# Design review: a minibinder against a DUF1491 family protein

The target was a DUF1491 family protein from Hyphomicrobiales.

Target sequence: MKRLRADLWVSAFIRLHTQRGNMCVIRQRGDEIAGQIWIEVDHLDGSSSLYVPAMQLEPDSQERIFEARFDHATYQDVNARIQQEQAFDPDFWVISLETRDTDIGLNVSESSA

Starting binder sequence: MTPEEYFLKLLEEKGIKTPEELDKFFEEDVKDSPEKEKRYSALLSLVVKGKNEEFEKFLKENQ

Co-folded model of the target and the binder:
């Protein structure tokens, strides 16, 4: 089963949001093929969110499922978590999205907080 | 067929291998075509979210 490369997935995500009129840029490039993809969102209301890959139990799954590590928290918390991971392993993607939309186009797993 | 499989087939048919080539393809192919722009936007949304049921509808409407 072929899977879409990380760099092409990122390109699709950026184009989708650019077409919606949202600013969406690469903050950090990761491994082009299999790099994990982290999405930071500035909600333009003083709050930010961070989406990280969720645990996937189905190895054939083509869907990238995310979980909200932070949901409408401070940018300081979001940025600190990103910097912590960068210090440990910098080979992941960080995509910055600025949007007032409530639907950011991710498949987000429902998890208990 | 999943949205990701459909998108991968499109990339292969068009010889697109890099993000730069993908951006160029979209810019050139949607030029002067709001209809194509809507179709690609819908496809990209399905590829990113991975929703197969909505994709079946997309395929029927875009034949």
């Amino acid at each position: 089963m072929k899977r879409l490369r990380a760099d092409l997935w990122v390109s699709a995500f950026i184009r989708l949001h650019t077409q919606r009129g949202n600013m969406c840029v690469i903050r950090q490039r990761g491994d082009e093929i299999a790099g994990q993809i982290w999405i930071e969102v500035d909600h333009l209301d003083g709050s930010s969110s961070l989406y990280v890959p969720a645990m996937q139990l189905e190895p054939d799954s083509q869907e990238r499922i995310f979980e909200a590590r932070f949901d409408h928290a401070t940018y300081q918390d979001v940025n600190a978590r990103i910097q912590q991971e960068q210090a440990f392993d910098p080979d992941f993607w960080v995509i910055s999205l600025e949007t007032r939309d409530t639907d950011i186009g991710l498949n987000v797993s429902e998890s208990s907080a | 067929m999943t949205p990701e499989e459909y998108f991968l087939k499109l990339l292969e048919e068009k010889g697109i291998k890099t993000p730069e080539e993908l951006d160029k393809f979209f810019e050139e192919d949607v030029k002067d075509s709001p209809e194509k722009e809507k179709r690609y936007s819908a496809l990209l949304s399905l590829v990113v979210k991975g929703k197969n049921e909505e994709f079946e509808k997309f395929l029927k409407e875009n034949q």

All structures and binding effects described here were computed, and none was measured.

## Helices 1 and 2, from target L4 to R15

V30->E likely left predicted complex formation unaffected. On binder helix 2, V30 had only grazed target R15, whereas glutamate formed a salt bridge with it. Binder E5 meanwhile lost its contact with target M1. An exposed charge pair may gain little over contact with water, and the starting design remained the baseline.

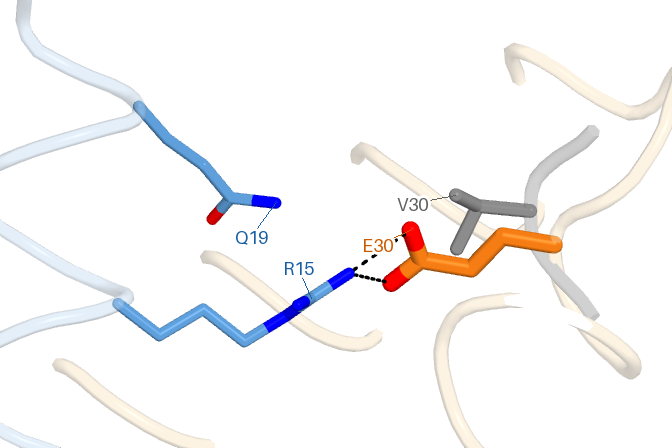
V30->E beside target R15 and Q19, with the old side chain gray, the new one orange and target residues blue. Throughout, dashed lines are the polar contacts of just the one model drawn; the text goes by what most predictions agree on, which may be fewer bonds.

The L11->F + K17->G + D23->N + E27->R mutant probably bound as strongly as the baseline, by prediction, although its pose shifted. Binder N23 exchanged aspartate's hydrogen bond to target S11 for bonds to target R15 and packing against target T18. Binder F11 settled on target L8, while binder G17 and R27 made little or no contact. Binder E4 lost its bond to the backbone of target L4, so gains and losses may have cancelled. The mutations were not kept.

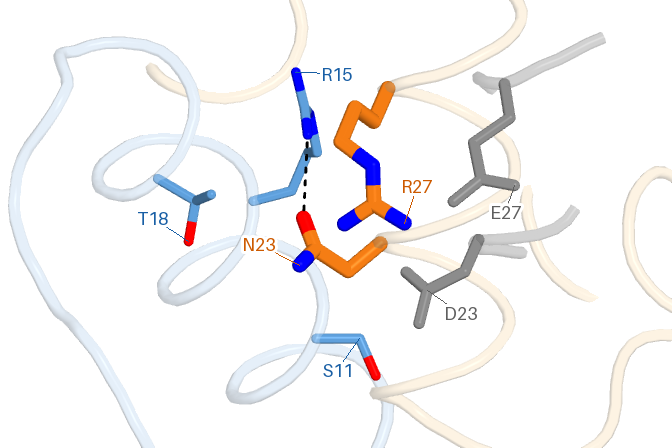
D23->N + E27->R with target S11, R15 and T18.

The L8->Y form of the binder was predicted to grip the target less tightly and was dropped. Leucine on helix 1 had rested against target K2 and L4, but tyrosine retained only the latter. Binder E4 also lost its hold on target R3 and L4, suggesting that the ring was too bulky here, although binder K49 gained a backbone hydrogen bond with target N107.

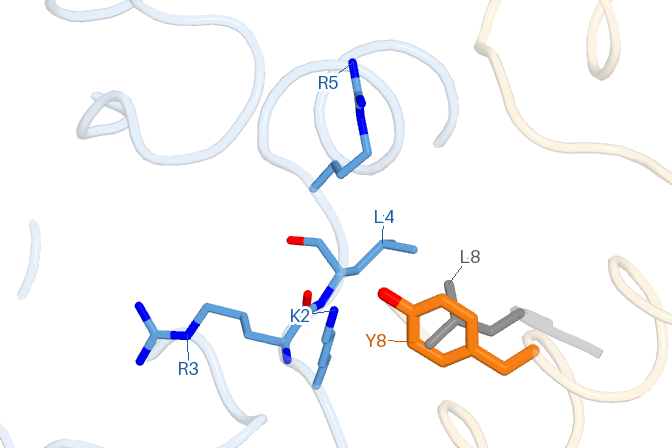
L8->Y with target K2, R3, L4 and R5.

Judged against the baseline, the K17->R mutant's modelled hold was neither firmer nor looser. Both side chains merely brushed target L8 from a binder loop, so exchanging one positive charge for another apparently mattered little. Lysine stayed.

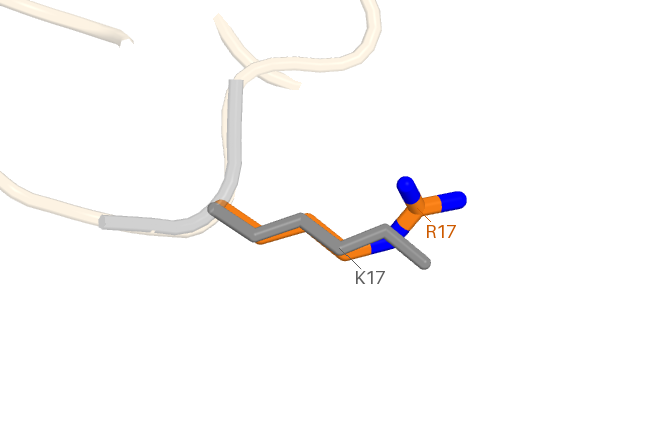
K17->R, with no target residue near enough to draw.

## Helices 2 and 3 along the target helix

With D23->K + V48->T, the binder was expected to bind more strongly, and this mutant became the baseline. On helix 3, threonine kept valine's packing against target W9 and F13, lost that against target A12, and hydrogen-bonded to the backbone of target G105. On helix 2, lysine gave up the bond to target S11 and found no steady partner. Threonine's valine-like shape and hydroxyl plausibly suited a greasy patch bordered by backbone, but neither mutation could be credited alone.

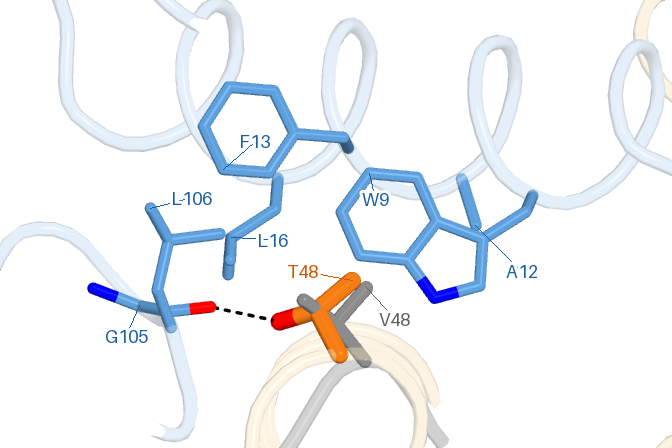
V48->T with target W9, A12, F13, L16, G105 and L106.

Checked in silico, K23->E + D32->Y + T48->P + K49->E looked like a severe downgrade and was discarded. The binder could not be placed reliably, so any explanation rested on the old contacts. Proline may have distorted helix 3, and glutamate replaced the lysine that had paired with target D103. Binder positions 23 and 32 had lacked steady contacts.

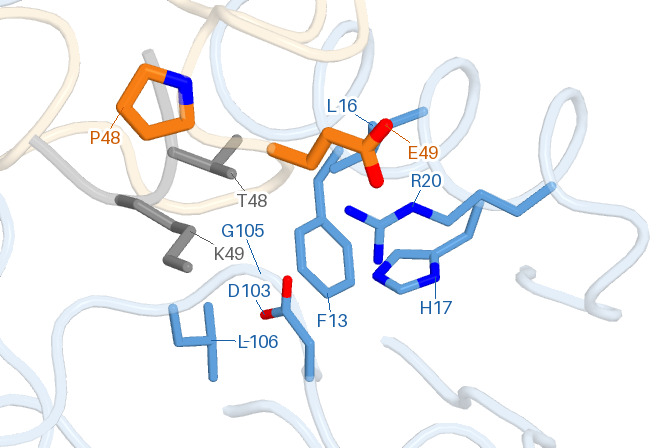
T48->P + K49->E laid onto the earlier pose, with target F13, L16, H17, R20, D103, G105 and L106.

F26->W + K51->A likely made no difference to predicted complex formation. The larger ring on helix 2 kept its contact with target R15 and reached target Q19, while binder loop position 51 lost a backbone hydrogen bond with target E63. These effects may have offset each other, despite some added packing elsewhere, and the baseline stood.

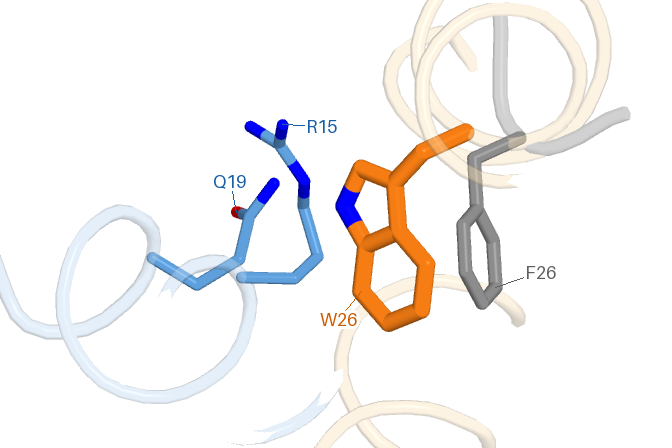
F26->W with target R15 and Q19.

The L22->F mutant probably bound less strongly, according to the prediction, and was set aside. Leucine on helix 2 had lain against target L8, whereas phenylalanine met target S11, A12 and R15. Binder P19 lost contact with target L8 too. In this background, the ring's wider reach may not have repaid the loss of that hydrophobic packing.

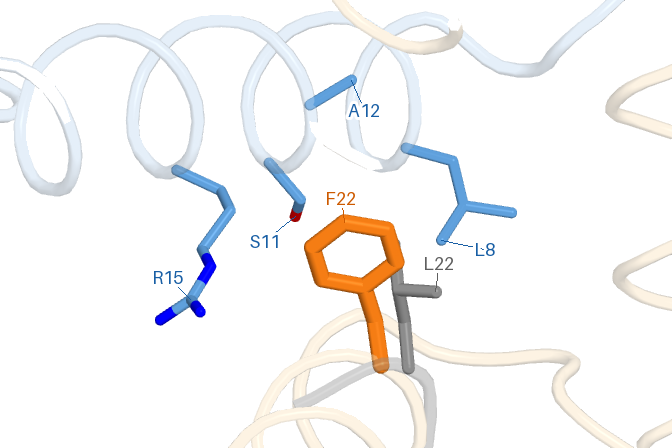
L22->F with target L8, S11, A12 and R15.

## The charged flanks at target K2 and D103

The L8->I + F26->W + D32->K + K51->A form was predicted to grip the target more tightly and became the baseline. Binder I8 lay along target K2, R3 and L4, where leucine in the preceding baseline had touched only target L4, and binder E12 gained a salt bridge to target K2. Binder W26 hydrogen-bonded to target Q19, while binder K32 and A51 had no steady partners. Since F26->W + K51->A had been neutral, a better fit of helix 1 through isoleucine was a plausible cause, though not an isolated one.

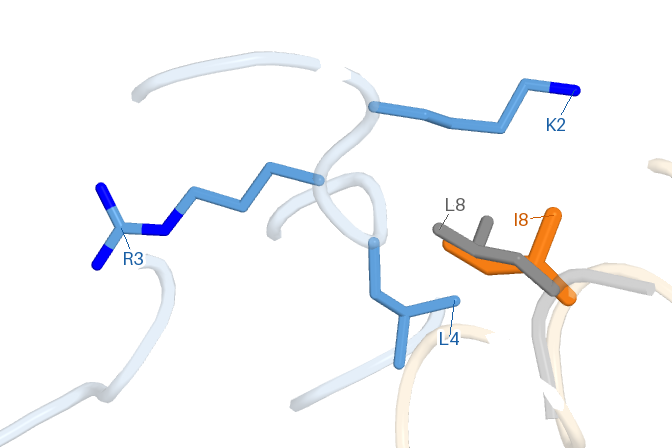
L8->I with target K2, R3 and L4.

Against this baseline, the computed hold of the I8->L + K23->D + T48->A + K49->E mutant was looser, and it was not kept. Binder L8 touched only target K2. Binder A48 lost the packing on target W9 and F13 and the bond to target G105, making a backbone bond with target N107 instead. Binder D23 and E49 formed salt bridges with target R15 and R20 respectively, but the glutamate also sat near the like charge of target D103. Lost packing and repulsion may have outweighed the new pairs.

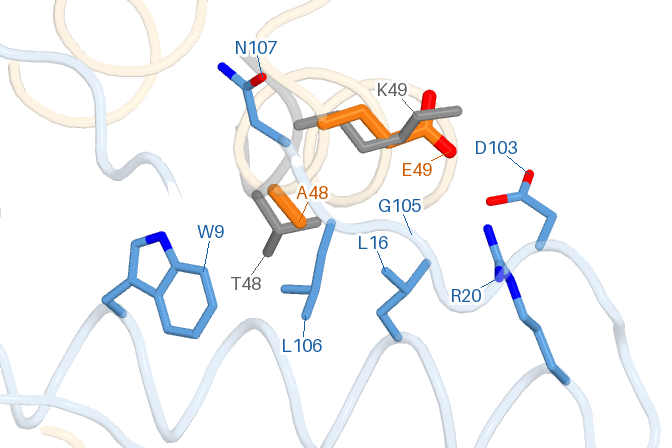
T48->A + K49->E with target W9, L16, R20, D103, G105, L106 and N107.

Once mutated by E12->R, the binder was expected to bind far less strongly, so glutamate stayed. Arginine lost the salt bridge to target K2 and found no replacement. Binder I8 also let go of target K2 and R3, and binder E4 lost its bond to the backbone of target L4. The charge pair apparently helped hold helix 1 against the target's N-terminal segment, and a positive residue may have repelled it.

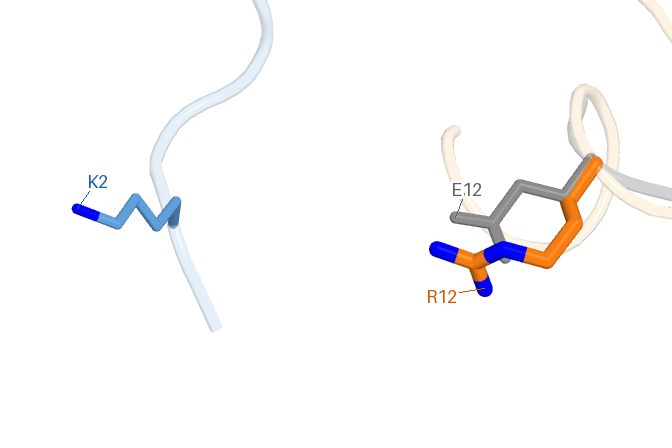
E12->R with target K2.

## The central patch around target A12

In silico, F7->L + L22->F + W26->F + S41->T looked like a major downgrade and was rejected. No dependable bound arrangement emerged. Binder F7 had covered target L4 and A12, and binder W26 had engaged target R15 and Q19, so shrinking both may have removed important support. Binder L22 had met target S11, and binder S41 had only skimmed target L16 and Q19. The blame could not be assigned to one mutation.

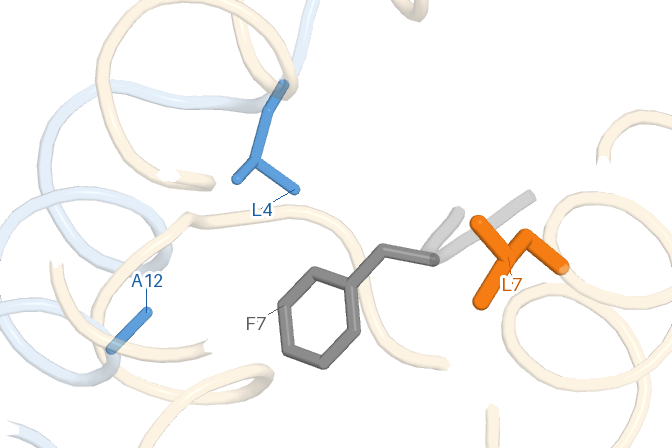
F7->L laid onto the earlier pose, with target L4 and A12.

T48->V likely left modelled complex formation unchanged. Valine gave up the hydrogen bond to target G105 but touched target A12 and L16 as well as target W9 and F13. Extra hydrophobic contact may have balanced the lost bond. Threonine was retained, though this reversal argued against crediting its hydroxyl alone for the earlier gain.

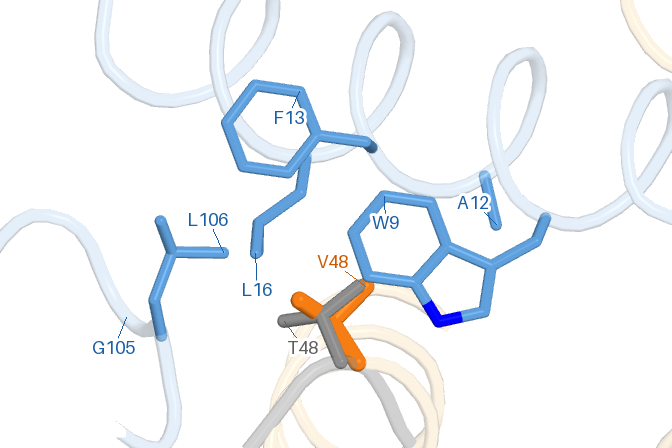
T48->V with target W9, A12, F13, L16, G105 and L106.

The E37->Y + L44->W mutant probably bound far less strongly, by prediction, and was abandoned. Its position on the target was uncertain. On helix 3, binder L44 had nestled among target A12, R15 and L16, while binder E37 had hydrogen-bonded to target Q19. Tryptophan may have overfilled the leucine's site, although replacing the glutamate could also have contributed.

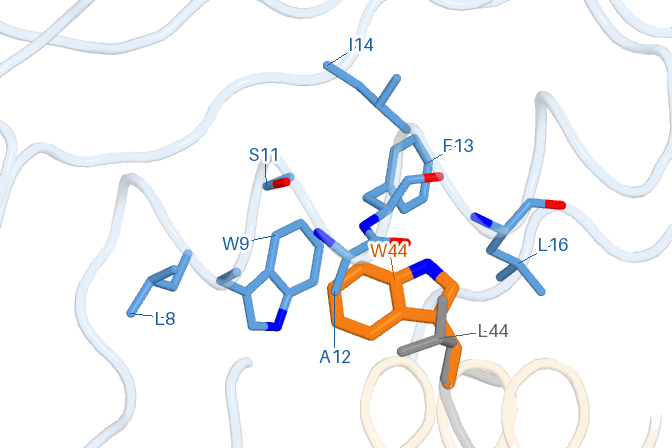
L44->W laid onto the earlier pose, with target L8, W9, S11, A12, F13, I14 and L16.

## The binder loop at target E63 and helix 2 at target S11

The G50->N form was predicted to grip the target more tightly and became the baseline. In the loop after helix 3, glycine had scarcely reached target E63, whereas asparagine rested against it. A polar side chain plausibly extended the interface at this charged edge, even though binder W26 lost its hydrogen bond to target Q19.

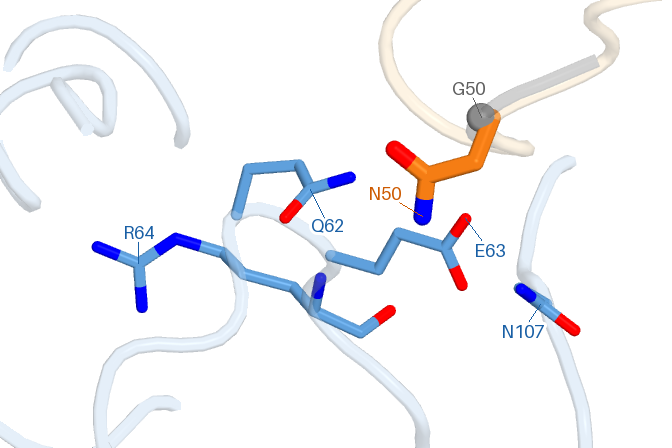
G50->N with target Q62, E63, R64 and N107.

Judged against that baseline, the L22->F mutant's predicted hold was firmer, and the mutation was carried forward. Phenylalanine kept leucine's contact with target S11 and added target R15. Binder W26 regained its bond to target Q19, and binder T48 reached target A12. The same mutation had been unfavorable when it cost packing on target L8. After the intervening mutations, binder L22 no longer had that contact to lose, which may explain the reversal.

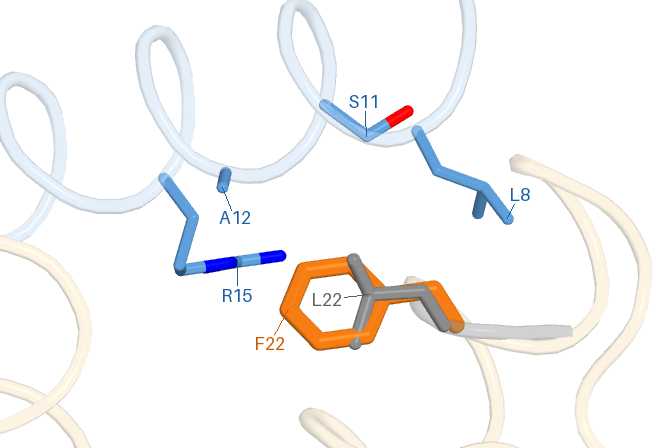
L22->F with target L8, S11, A12 and R15.

## The rim near target L16 and the binder surface beyond

With S45->A, the binder was expected to bind about as strongly, and serine stayed. Both small side chains on helix 3 lay against target L16, suggesting that the hydroxyl contributed little.

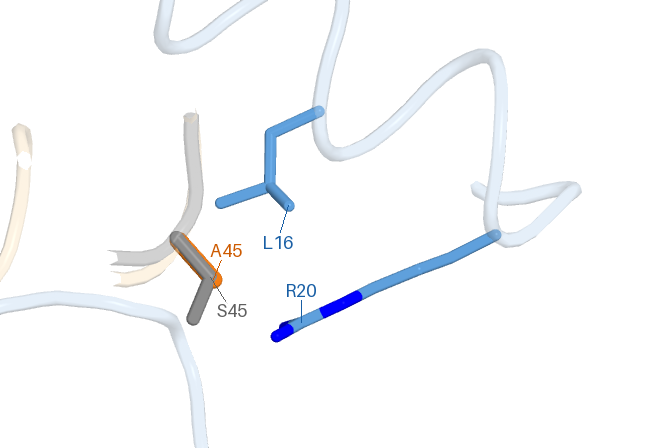
S45->A with target L16 and R20.

Checked in silico, K31->M looked like a wash and was not adopted. Neither lysine nor methionine at this helix 2 position touched the target steadily, so the added hydrophobicity presumably had nothing to act on.

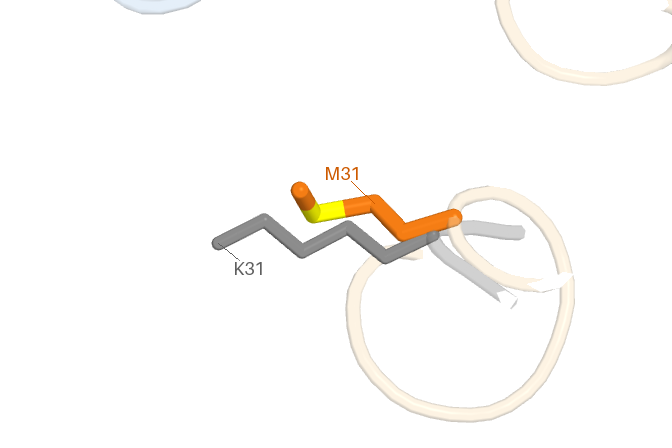
K31->M, with no target residue near enough to draw.

E35->K likely left predicted complex formation unaffected, and the baseline stood. This helix 3 position had no steady target partner with either charge, which may be why it tolerated a reversal when binder E12 had not.

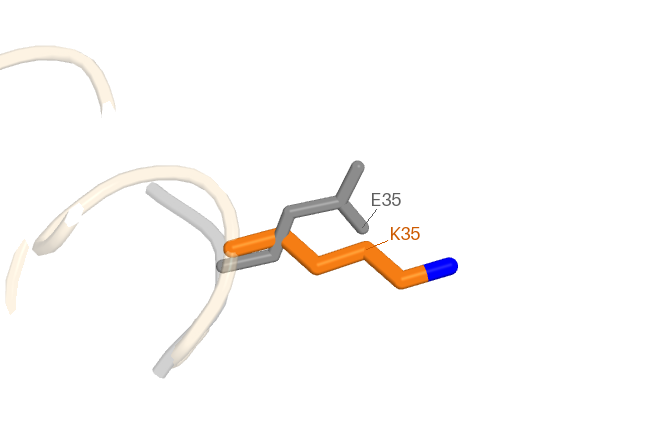
E35->K, with no target residue close enough to show.

## The whole interface

The best design carried L8->I + L22->F + D23->K + F26->W + D32->K + V48->T + G50->N + K51->A. It was predicted to bind far better than the starting design, and its interface was modelled with confidence.

Final binder sequence: MTPEEYFIKLLEEKGIKTPEEFKKFWEEDVKKSPEKEKRYSALLSLVTKNANEEFEKFLKENQ

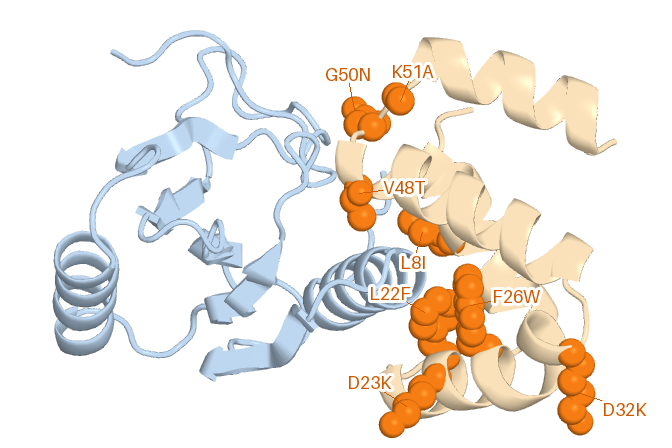
The final complex, with the target pale blue, the binder pale orange and side chains that differ from the start as orange spheres.

On binder helix 1, the predictions favored a close fit to the target's N-terminal segment: E4 bonded to the backbone of target L4, F7 covering target L4 and A12, isoleucine at position 8, and an acid at position 12 facing target K2. On helix 2, they favored aromatic rings at positions 22 and 26 around target R15, although F22 helped only in the later background and W26 was never tested alone.

On binder helix 3, the favored design had E37 bonded to target Q19, leucine at 44, a small residue at 45, threonine or valine at 48 against target W9 and F13, and lysine at 49 facing target D103. Asparagine at binder position 50 added a useful contact with target E63.

The predictions argued directly against tyrosine at binder position 8 and arginine at 12. From combined mutations only, they also cautioned against smaller side chains at 7 and 26, tyrosine at 37, tryptophan at 44, proline or alanine at 48, and an acid at 49.